A tryptophan on one helix of rubrerythrin from Anaerostipes was the most distinctive residue of the site studied here, offering a broad aromatic face among aliphatic and polar neighbours. The binder was a 65-residue minibinder. All structures and outcomes were computed, so every change in binding described is a prediction rather than a measurement.

Target sequence: MTFSDSYKPAVTDSRPYPPIKVARRNPRYADMIVPALRAQSSELTAITTYIYQNWIFFQKHTSLAETISKIANVEMHHLQMLGTLVTLLGGDPSFAQDTCQCWTGNAPGYTHNIRKAMKDNVEAEEAAANFYLETASKIQDQFVCAVLNRIAMDEKIHAKIFRHYLNNLSC

Starting binder sequence: DKEYEKELEEVAEAIANGELTPAEAMQKFQETAAKYYPNGLSFEQLQIFLKALKEAAEQVAKKNN

The two are predicted to dock like this:
């Protein structure tokens, strides 16, 4: 059973993104944020997973696939924000962090089972929101915290969207 | 960098044309990145990679409408 074309949720919080700036250079804060860029459980993993899901679900679940694609675009924007933030903090936003927890081609979720995909997406988005909120709680830079907290709001919205799909699957 | 981007675009076209399955396309994207940058991607090179993935998704959507 396909989802109704009437479910076209907003994929971002309605408030504008804060300016991407820092109070001062702090490489320790950069190190705390870098896992969100390129660890196995990262924005990069979310982007690649959601694009793959768009490819495999588009023909039979077109509305869901379109929403997933919009969410992937939001995650790409988050990646750009975080890369800029890490750079301003004095860190290195490159993909070539040390060999532990580097992103590889095995990181994305490749399941073709739509129920499992939606469940995995809910869990990933909830974990991401918690990561950003917890990281912000340990940082005493108001500009950095504003960015992390704003990104977390989008992740909470994504989790709700994926939970909607999960709860409305007939199989 | 121009050659890297061109090869990524070719993969995007191949999945849009049905020449590659989704799994094959993802593997080709990863192989291309590893071919040009075996020690990892700079942030700029990663942005190019992700742009190619987004382009592929847009092309697949066009072909299925």
């Amino acid at each position: 059973m396909t989802f109704s074309d009437s479910y076209k949720p907003a994929v971002t919080d309605s408030r504008p993104y804060p300016p991407i700036k820092v109070a001062r250079r702090n490489p320790r804060y950069a190190d705390m944020i870098v896992p969100a860029l390129r660890a196995q459980s990262s924005e990069l993993t979310a982007i690649t997973t959601y694009i793959y899901q768009n490819w495999i679900f588009f023909q039979k679940h077109t509305s869901l696939a379109e929403t997933i694609s919009k969410i992937a675009n939001v995650e790409m924007h988050h990646l750009q924000m975080l890369g800029t933030l890490v750079t301003l903090l004095g860190g290195d936003p490159s993909f070539a962090q040390d060999t532990c927890q580097c992103w590889t081609g095995n990181a994305p979720g490749y399941t073709h089972n739509i129920r499992k995909a939606m469940k995995d997406n809910v869990e990933a988005e909830e974990a991401a929101a918690n990561f950003y909120l917890e990281t912000a709680s340990k940082i005493q830079d108001q500009f950095v915290c504003a960015v992390l907290n704003r990104i977390a709001m989008d992740e909470k919205i994504h989790a709700k969207i994926f939970r909607h799909y999960l709860n409305n699957l007939s199989c | 960098d121009k050659e890297y981007e061109k090869e990524l675009e070719e993969v995007a076209e191949a999945i849009a044309n049905g020449e590659l399955t989704p799994a094959e396309a993802m593997q080709k994207f990863q192989e291309t990145a590893a071919k040009y940058y075996p020690n990892g991607l700079s942030f700029e090179q990663l942005q190019i990679f992700l742009k190619a993935l987004k382009e592929a998704a847009e092309q697949v959507a066009k072909k299925n409408n």

At the start, all three binder helices touched that tryptophan, the target's Trp55. The third helix also lay along the target's Leu44, Ile47, Ile51, Met76 and Leu79, and the loop before it made a backbone hydrogen bond with the target's Phe95. Each round applied one or more swaps to the current lead, the best design up to that point.

## Round 1: position 53

With glutamate in place of the binder's Leu53, predicted binding was reduced, and the starting design remained the lead. The leucine had packed from the third helix against the target's Ile51 and Trp55. The variant could not be placed reliably, but burying a carboxylate against these nonpolar side chains was probably costly.

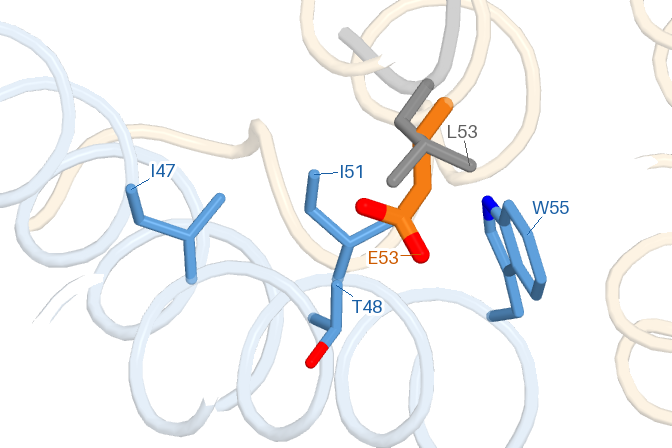
Glutamate in place of Leu53, overlaid on the earlier pose near the target's Ile51 and Trp55, with the old side chain gray, the new one orange and target residues blue. The close-ups each come from a single predicted structure, whose polar contacts are dashed; a bond that most other predictions lack is treated as absent in the text.

## Round 2: position 39

Lysine in place of the binder's Asn39 improved predicted binding and was carried forward. The asparagine, in the loop, had only grazed the target's Ala96, whereas the lysine formed a backbone hydrogen bond with the target's Gln97. Since this bond needed no side-chain atoms, the benefit may have come from how the loop settled.

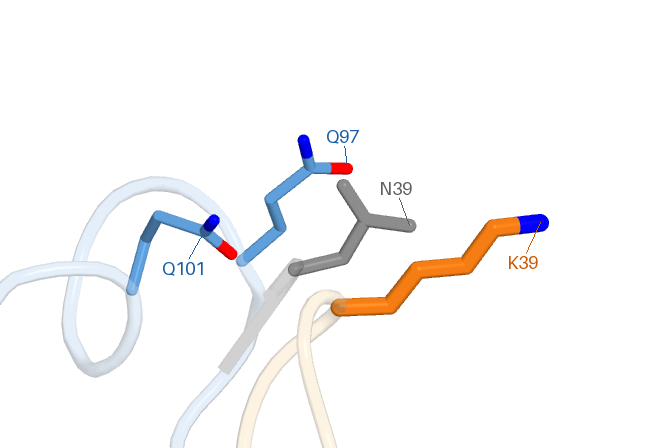
Lysine in place of Asn39, with the target's Gln97 and Gln101.

## Round 3: position 15

Leucine in place of Ile15, in the binder's first helix, was predicted to stabilize the complex and was kept. Both isomers packed on the target's Trp55, but the binder's Lys54 now also touched the target's Ile51 and hydrogen-bonded to its Asn73. Leucine generally suits helices better and may have helped the binder seat itself.

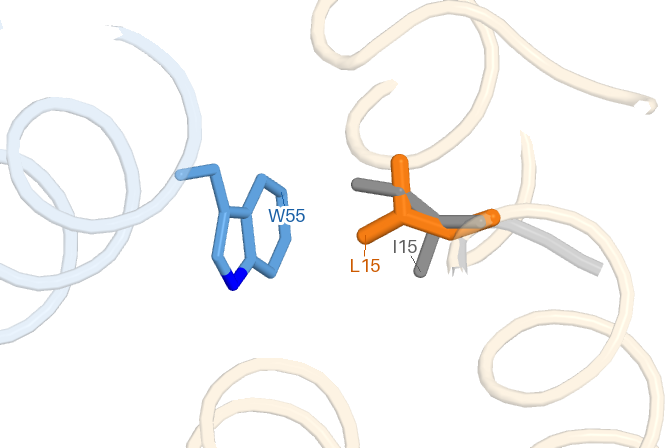
Leucine in place of Ile15, beside the target's Trp55.

## Round 4: positions 29, 50 and 54

Asparagine in place of the binder's Phe29, phenylalanine in place of Leu50 and histidine in place of Lys54 greatly reduced predicted binding, and none was kept. On the target, Phe29 had packed against Trp55 and Leu50 against Leu44 and Ile47, while Lys54 had touched Ile51 and Met76 and hydrogen-bonded to Ser69 and Asn73. No dependable pose emerged. Lost aromatic packing, crowding or shorter reach could each have contributed.

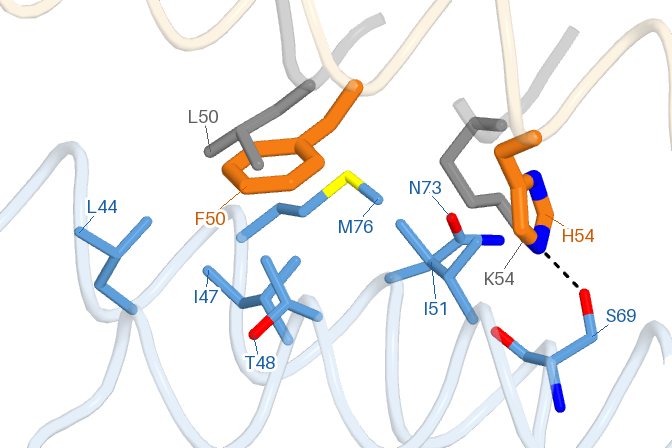
Phenylalanine in place of Leu50 and histidine in place of Lys54, with the target's Leu44, Ile47, Ser69 and Asn73.

## Round 5: positions 47, 53 and 54

Methionine in place of each of the binder's Gln47, Leu53 and Lys54 improved predicted binding, giving a new lead. Along the third helix, Met47 packed on the target's Leu79 and Gln80, which glutamine had scarcely reached, and Met53 added the target's Thr48 to leucine's contacts. Met54 gave up the lysine's hydrogen bonds but packed on the target's Ile51, Ala72, Asn73 and Met76. The binder's Leu50 also reached Met76. Flexible nonpolar chains seemed to suit this surface, though no swap could be credited alone.

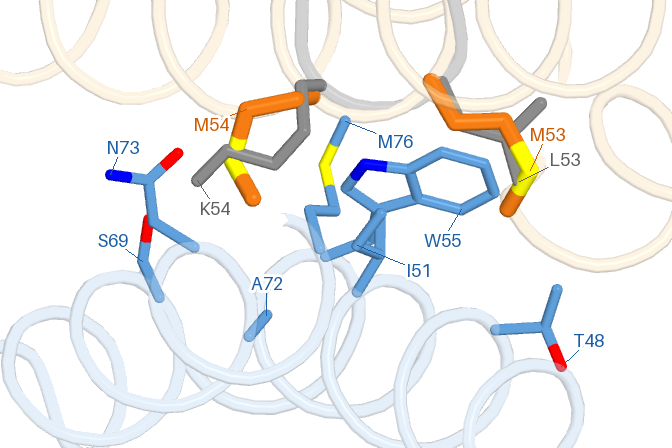
Methionine in place of Leu53 and Lys54, with the target's Thr48, Ile51, Trp55, Ala72 and Met76.

## Round 6: positions 26, 29 and 43

Valine in place of the binder's Met26, tyrosine in place of Phe29 and tryptophan in place of Phe43 were predicted to destabilize the complex severely, so the lead stood. Met26 had spanned the target's Tyr52, Trp55 and Tyr110, with Phe29 also on Trp55. Phe43 had rested on the target's Leu79, Gln80, Gly83, Pro93 and Phe95. The variant's position was uncertain; valine may have been too short, or either new aromatic too large.

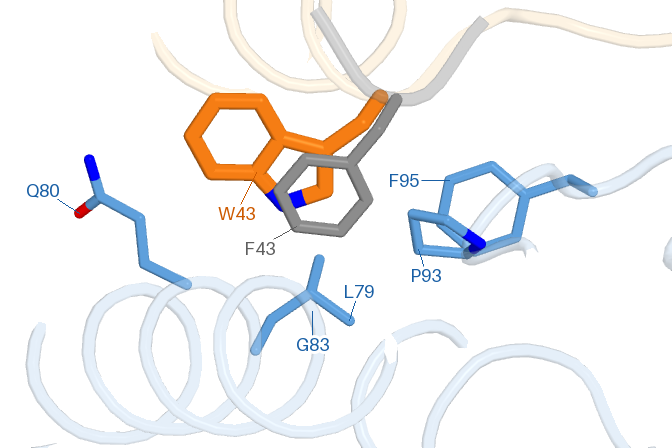
Tryptophan in place of Phe43, with the target's Leu79, Gly83, Pro93 and Phe95.

## Round 7: position 41

Isoleucine in place of the binder's Leu41 left predicted binding essentially unchanged and was not adopted. This loop position kept its backbone bond to the target's Phe95 and gained packing on it, while the binder's Lys39 lost its bond to the target's Gln97. The two effects may have cancelled, or both been small.

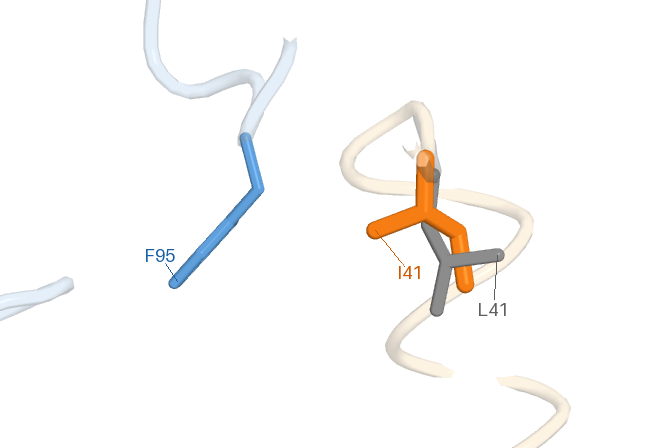
Isoleucine in place of Leu41, beside the target's Phe95.

## Round 8: positions 60 and 61

Predicted binding was improved by leucine in place of the binder's Val60 and lysine in place of Ala61, and both were kept. Late in the third helix, both original residues had packed on the target's Phe58. Lysine retained that contact, while leucine packed on the target's Trp55 instead. Fuller coverage of the tryptophan was a plausible cause, although the swaps were not separated.

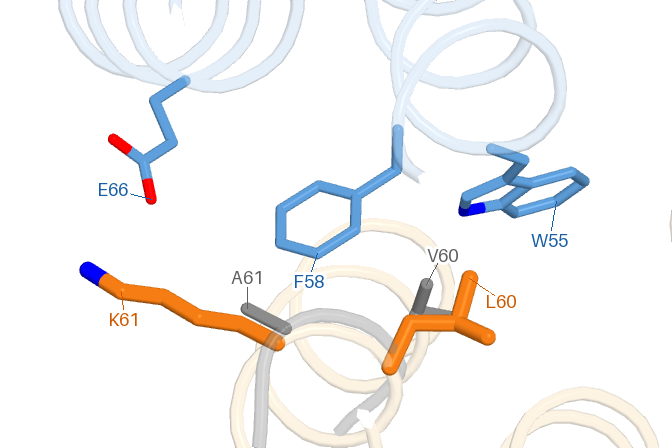
Leucine in place of Val60 and lysine in place of Ala61, with the target's Trp55, Phe58 and Glu66.

## Round 9: positions 53, 54 and 64

Tryptophan in place of the binder's Met53, serine in place of Met54 and phenylalanine in place of Asn64 sharply reduced predicted binding and were discarded. The methionines had flanked the target's Ile51, and Asn64 had touched its Phe58. With no credible pose to inspect, possible causes included an oversized ring at 53 and a gap left by serine.

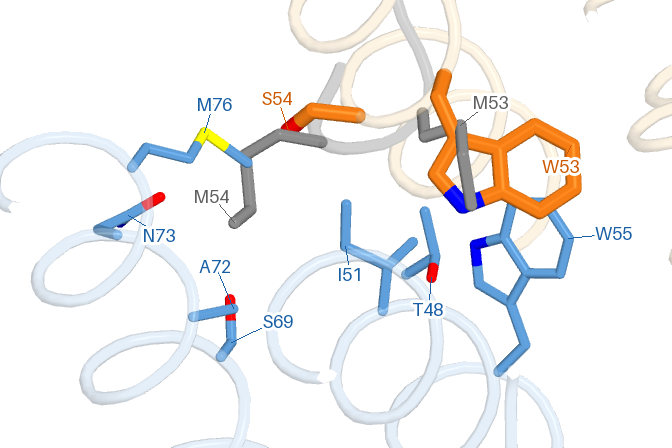
Tryptophan in place of Met53 and serine in place of Met54, with the target's Ile51, Trp55, Ala72 and Asn73.

## Round 10: positions 1, 30 and 46

Serine in place of the binder's Asp1, isoleucine in place of Gln30 and alanine in place of Leu46 were predicted to stabilize the complex, and became part of the lead. Position 1 made no lasting target contact in either form. In the second helix, position 30 exchanged a hydrogen bond to the target's Tyr110 for packing on its Gly105, whose lack of a side chain allows close approach. Ala46 kept the target's Phe95 but lost Leu44. Which swap mattered was unresolved.

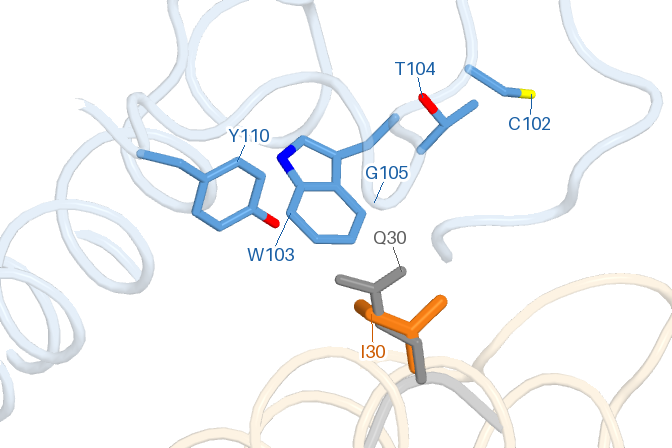
Isoleucine in place of Gln30, with the target's Gly105 and Tyr110.

## Round 11: positions 23, 29 and 39

Isoleucine in place of both Ala23 and Phe29 of the binder, with leucine in place of Lys39, greatly reduced predicted binding, leaving the current lead in place. Yet Ile23 packed on the target's Tyr52 and Tyr110, which alanine had hardly reached, and Ile29 still touched its Trp55. Leu39 restored the backbone bond to the target's Gln97, which had faded in the lead. These contacts did not explain the loss, though removing the ring at 29 may have disturbed the binder's packing.

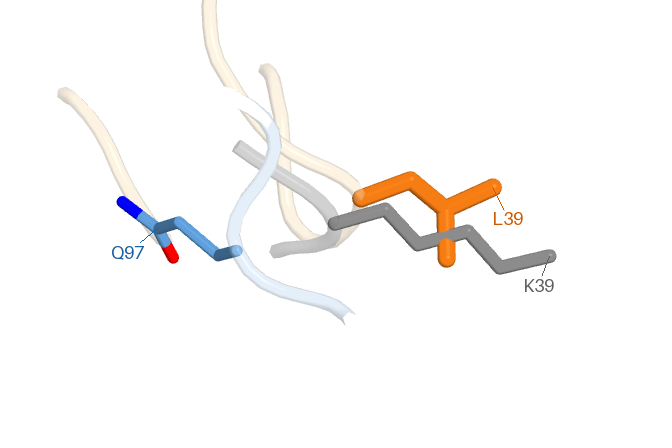
Leucine in place of Lys39, beside the target's Gln97.

## Round 12: positions 25, 57 and 64

With threonine in place of the binder's Ala25, glycine in place of Ala57 and aspartate in place of Asn64, predicted binding was about the same, and none was retained. Thr25 packed more fully on the target's Trp55, position 57 stayed at the margin, and Asp64 preserved asparagine's contact with the target's Phe58 and hydrogen bond to its Gln59. Elsewhere, the binder's Leu60 gained the target's Phe58 and Met54 lost its Ala72.

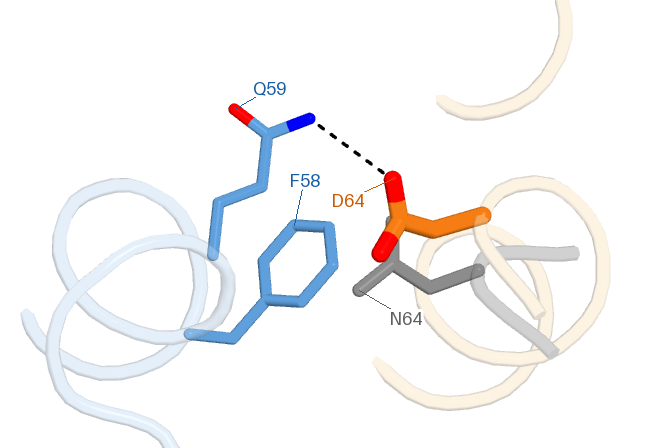
Aspartate in place of Asn64, with the target's Phe58 and Gln59.

## Round 13: position 41

Alanine in place of the binder's Leu41 left predicted binding unchanged, and leucine stayed. The backbone bond to the target's Phe95 survived, although one from the binder's Met53 to the target's Trp55 disappeared. As with isoleucine, the loop appeared to rely on its main chain here.

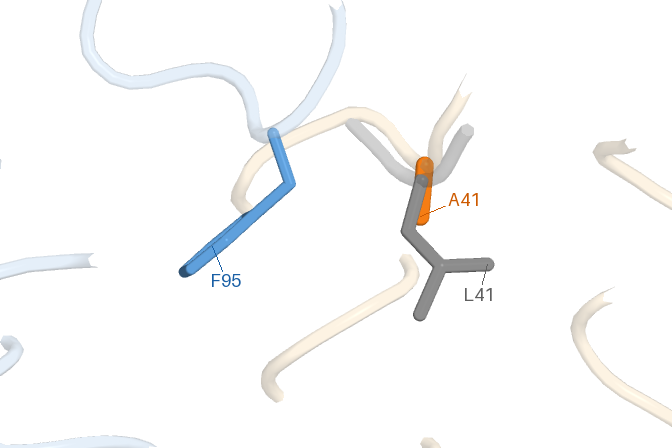
Alanine in place of Leu41, beside the target's Phe95.

## Round 14: positions 26 and 50

A large destabilization was predicted for leucine in place of the binder's Met26 with glutamine in place of Leu50, and the pair was dropped. Met26 had lain across the target's Tyr52, Trp55 and Tyr110, and Leu50 against its Leu44, Ile47 and Met76. No reliable pose was found. Branched leucine may have fitted the aromatic cluster poorly, or glutamine the nonpolar patch.

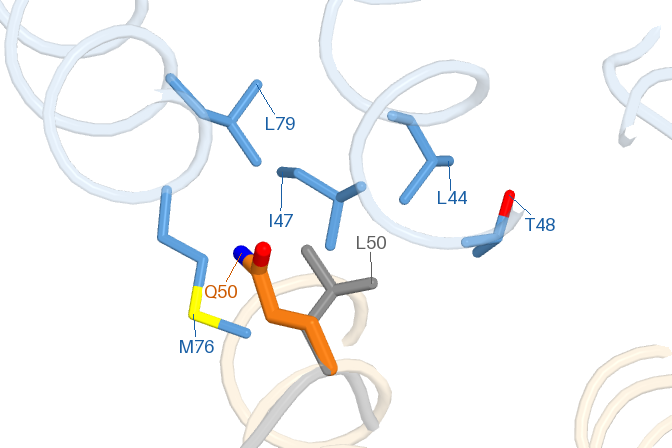
Glutamine in place of Leu50, with the target's Leu44, Ile47 and Met76.

## Round 15: position 61

Arginine in place of the binder's Lys61 made no appreciable difference to predicted binding and was not kept. It still packed on the target's Phe58 but lacked the salt bridge that lysine made in the lead with the target's Glu66, suggesting that this pairing contributed little.

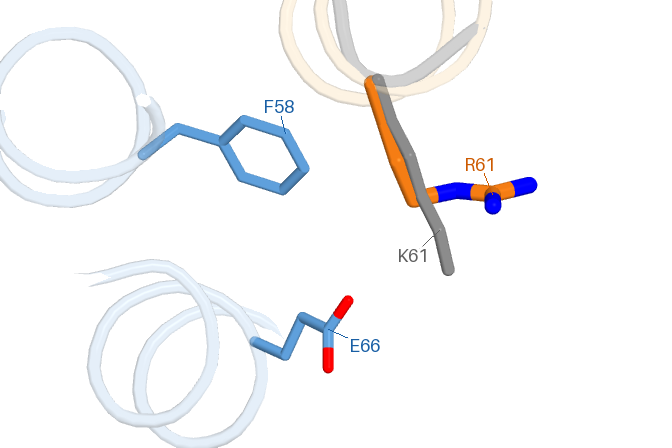
Arginine in place of Lys61, with the target's Phe58 and Glu66.

## Round 16: position 42

Methionine in place of the binder's Ser42 reduced predicted binding and was rejected. Serine had only brushed the target's Ser94 and Phe95, whereas methionine packed on Ser94, so the contacts gave no explanation. A serine just before a helix often caps it, a role methionine would fill poorly.

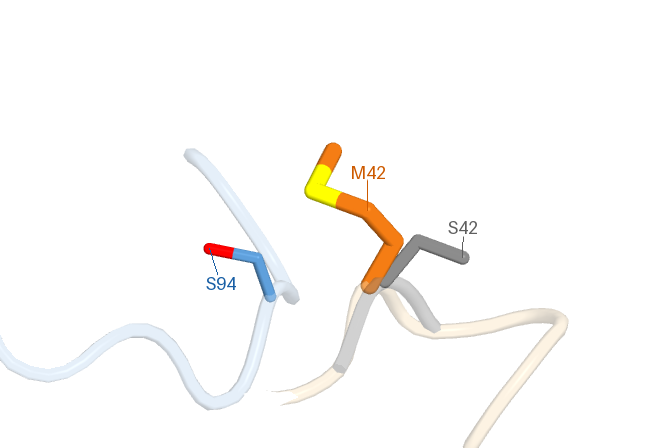
Methionine in place of Ser42, beside the target's Ser94.

## Round 17: position 50

Predicted binding was essentially unchanged with asparagine in place of the binder's Leu50, and the current lead was retained. Asparagine lost the target's Leu44 but kept its Ile47 and Met76, while the binder's Met54 regained the target's Asn73. A polar residue was thus tolerated, which cast suspicion on the Met26 swap in round 14 without clearing the longer glutamine.

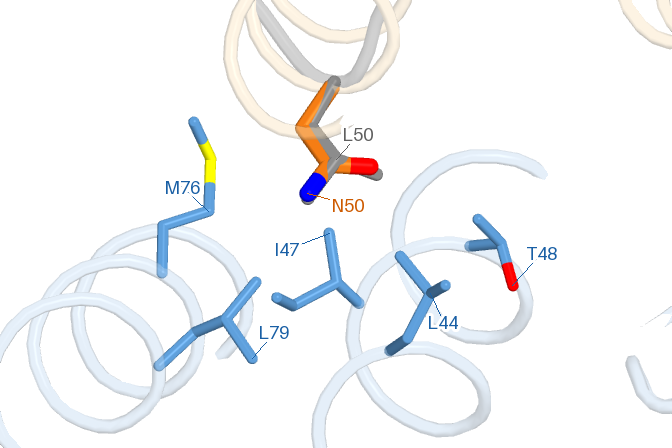
Asparagine in place of Leu50, with the target's Leu44, Ile47 and Met76.

## Round 18: position 61

Glutamate in place of the binder's Lys61 left predicted binding about level and was not adopted. It packed on the target's Phe58 and hydrogen-bonded to its Asn54, but put a like charge near its Glu66. The backbone bond from the binder's Met53 to the target's Trp55 was also lost. Charge at this position appeared to matter little.

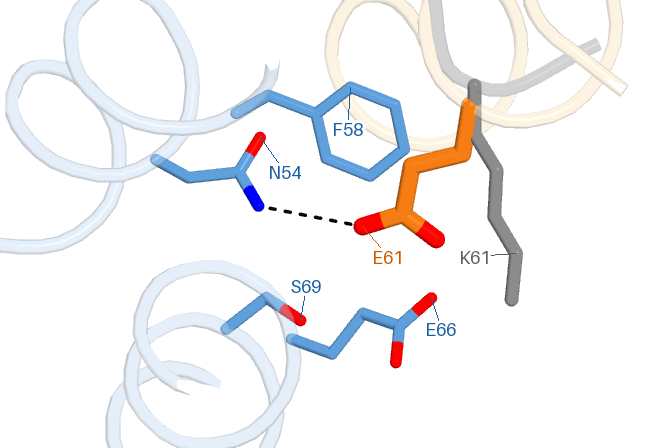
Glutamate in place of Lys61, with the target's Asn54, Phe58 and Glu66.

## What the target favored

The best design came from round 10 and carried the swaps of rounds 2, 3, 5, 8 and 10. Its predicted binding was greatly improved over the start, and its interface was modelled with confidence.

Final binder sequence: SKEYEKELEEVAEALANGELTPAEAMQKFIETAAKYYPKGLSFEQAMIFLKAMMEAAEQLKKKNN

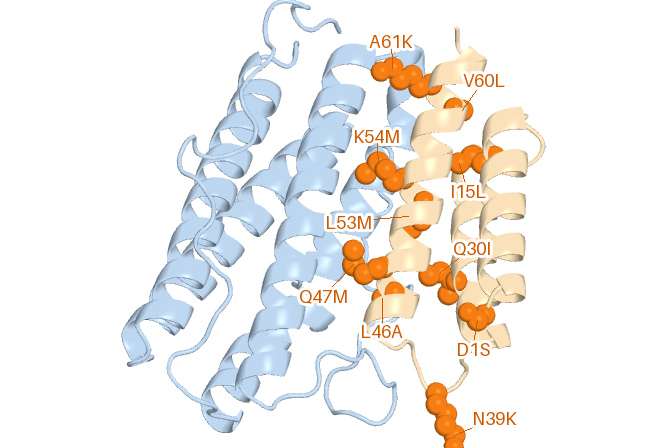
The whole final complex, with the target pale blue, the binder pale orange and side chains that differ from the start as orange spheres.

Above all, the predictions favored nonpolar packing around the target's Trp55, supplied by the binder's Leu15, Pro22, Met26, Phe29, Met53, Ala56 and Leu60. Along the third helix they favored flexible nonpolar chains at 47, 53 and 54, facing the target's Leu79, Thr48, Ile51 and Ala72, with Phe43 against its Gly83, Pro93 and Phe95. Every variant that replaced the binder's Met26, Phe29 or Phe43 fared much worse, though always with other swaps present, so keeping them was the cautious choice.

Other binder positions were more forgiving. Position 41 kept its backbone bond to the target's Phe95 with each side chain tried, position 50 accepted leucine or asparagine, and position 61 accepted either charge on a long side chain against the target's Phe58. The predictions argued against glutamate at 53, methionine at 42 and, less certainly, bulkier rings at 43, 50 and 53. Added contacts alone were no assurance of improved predicted binding.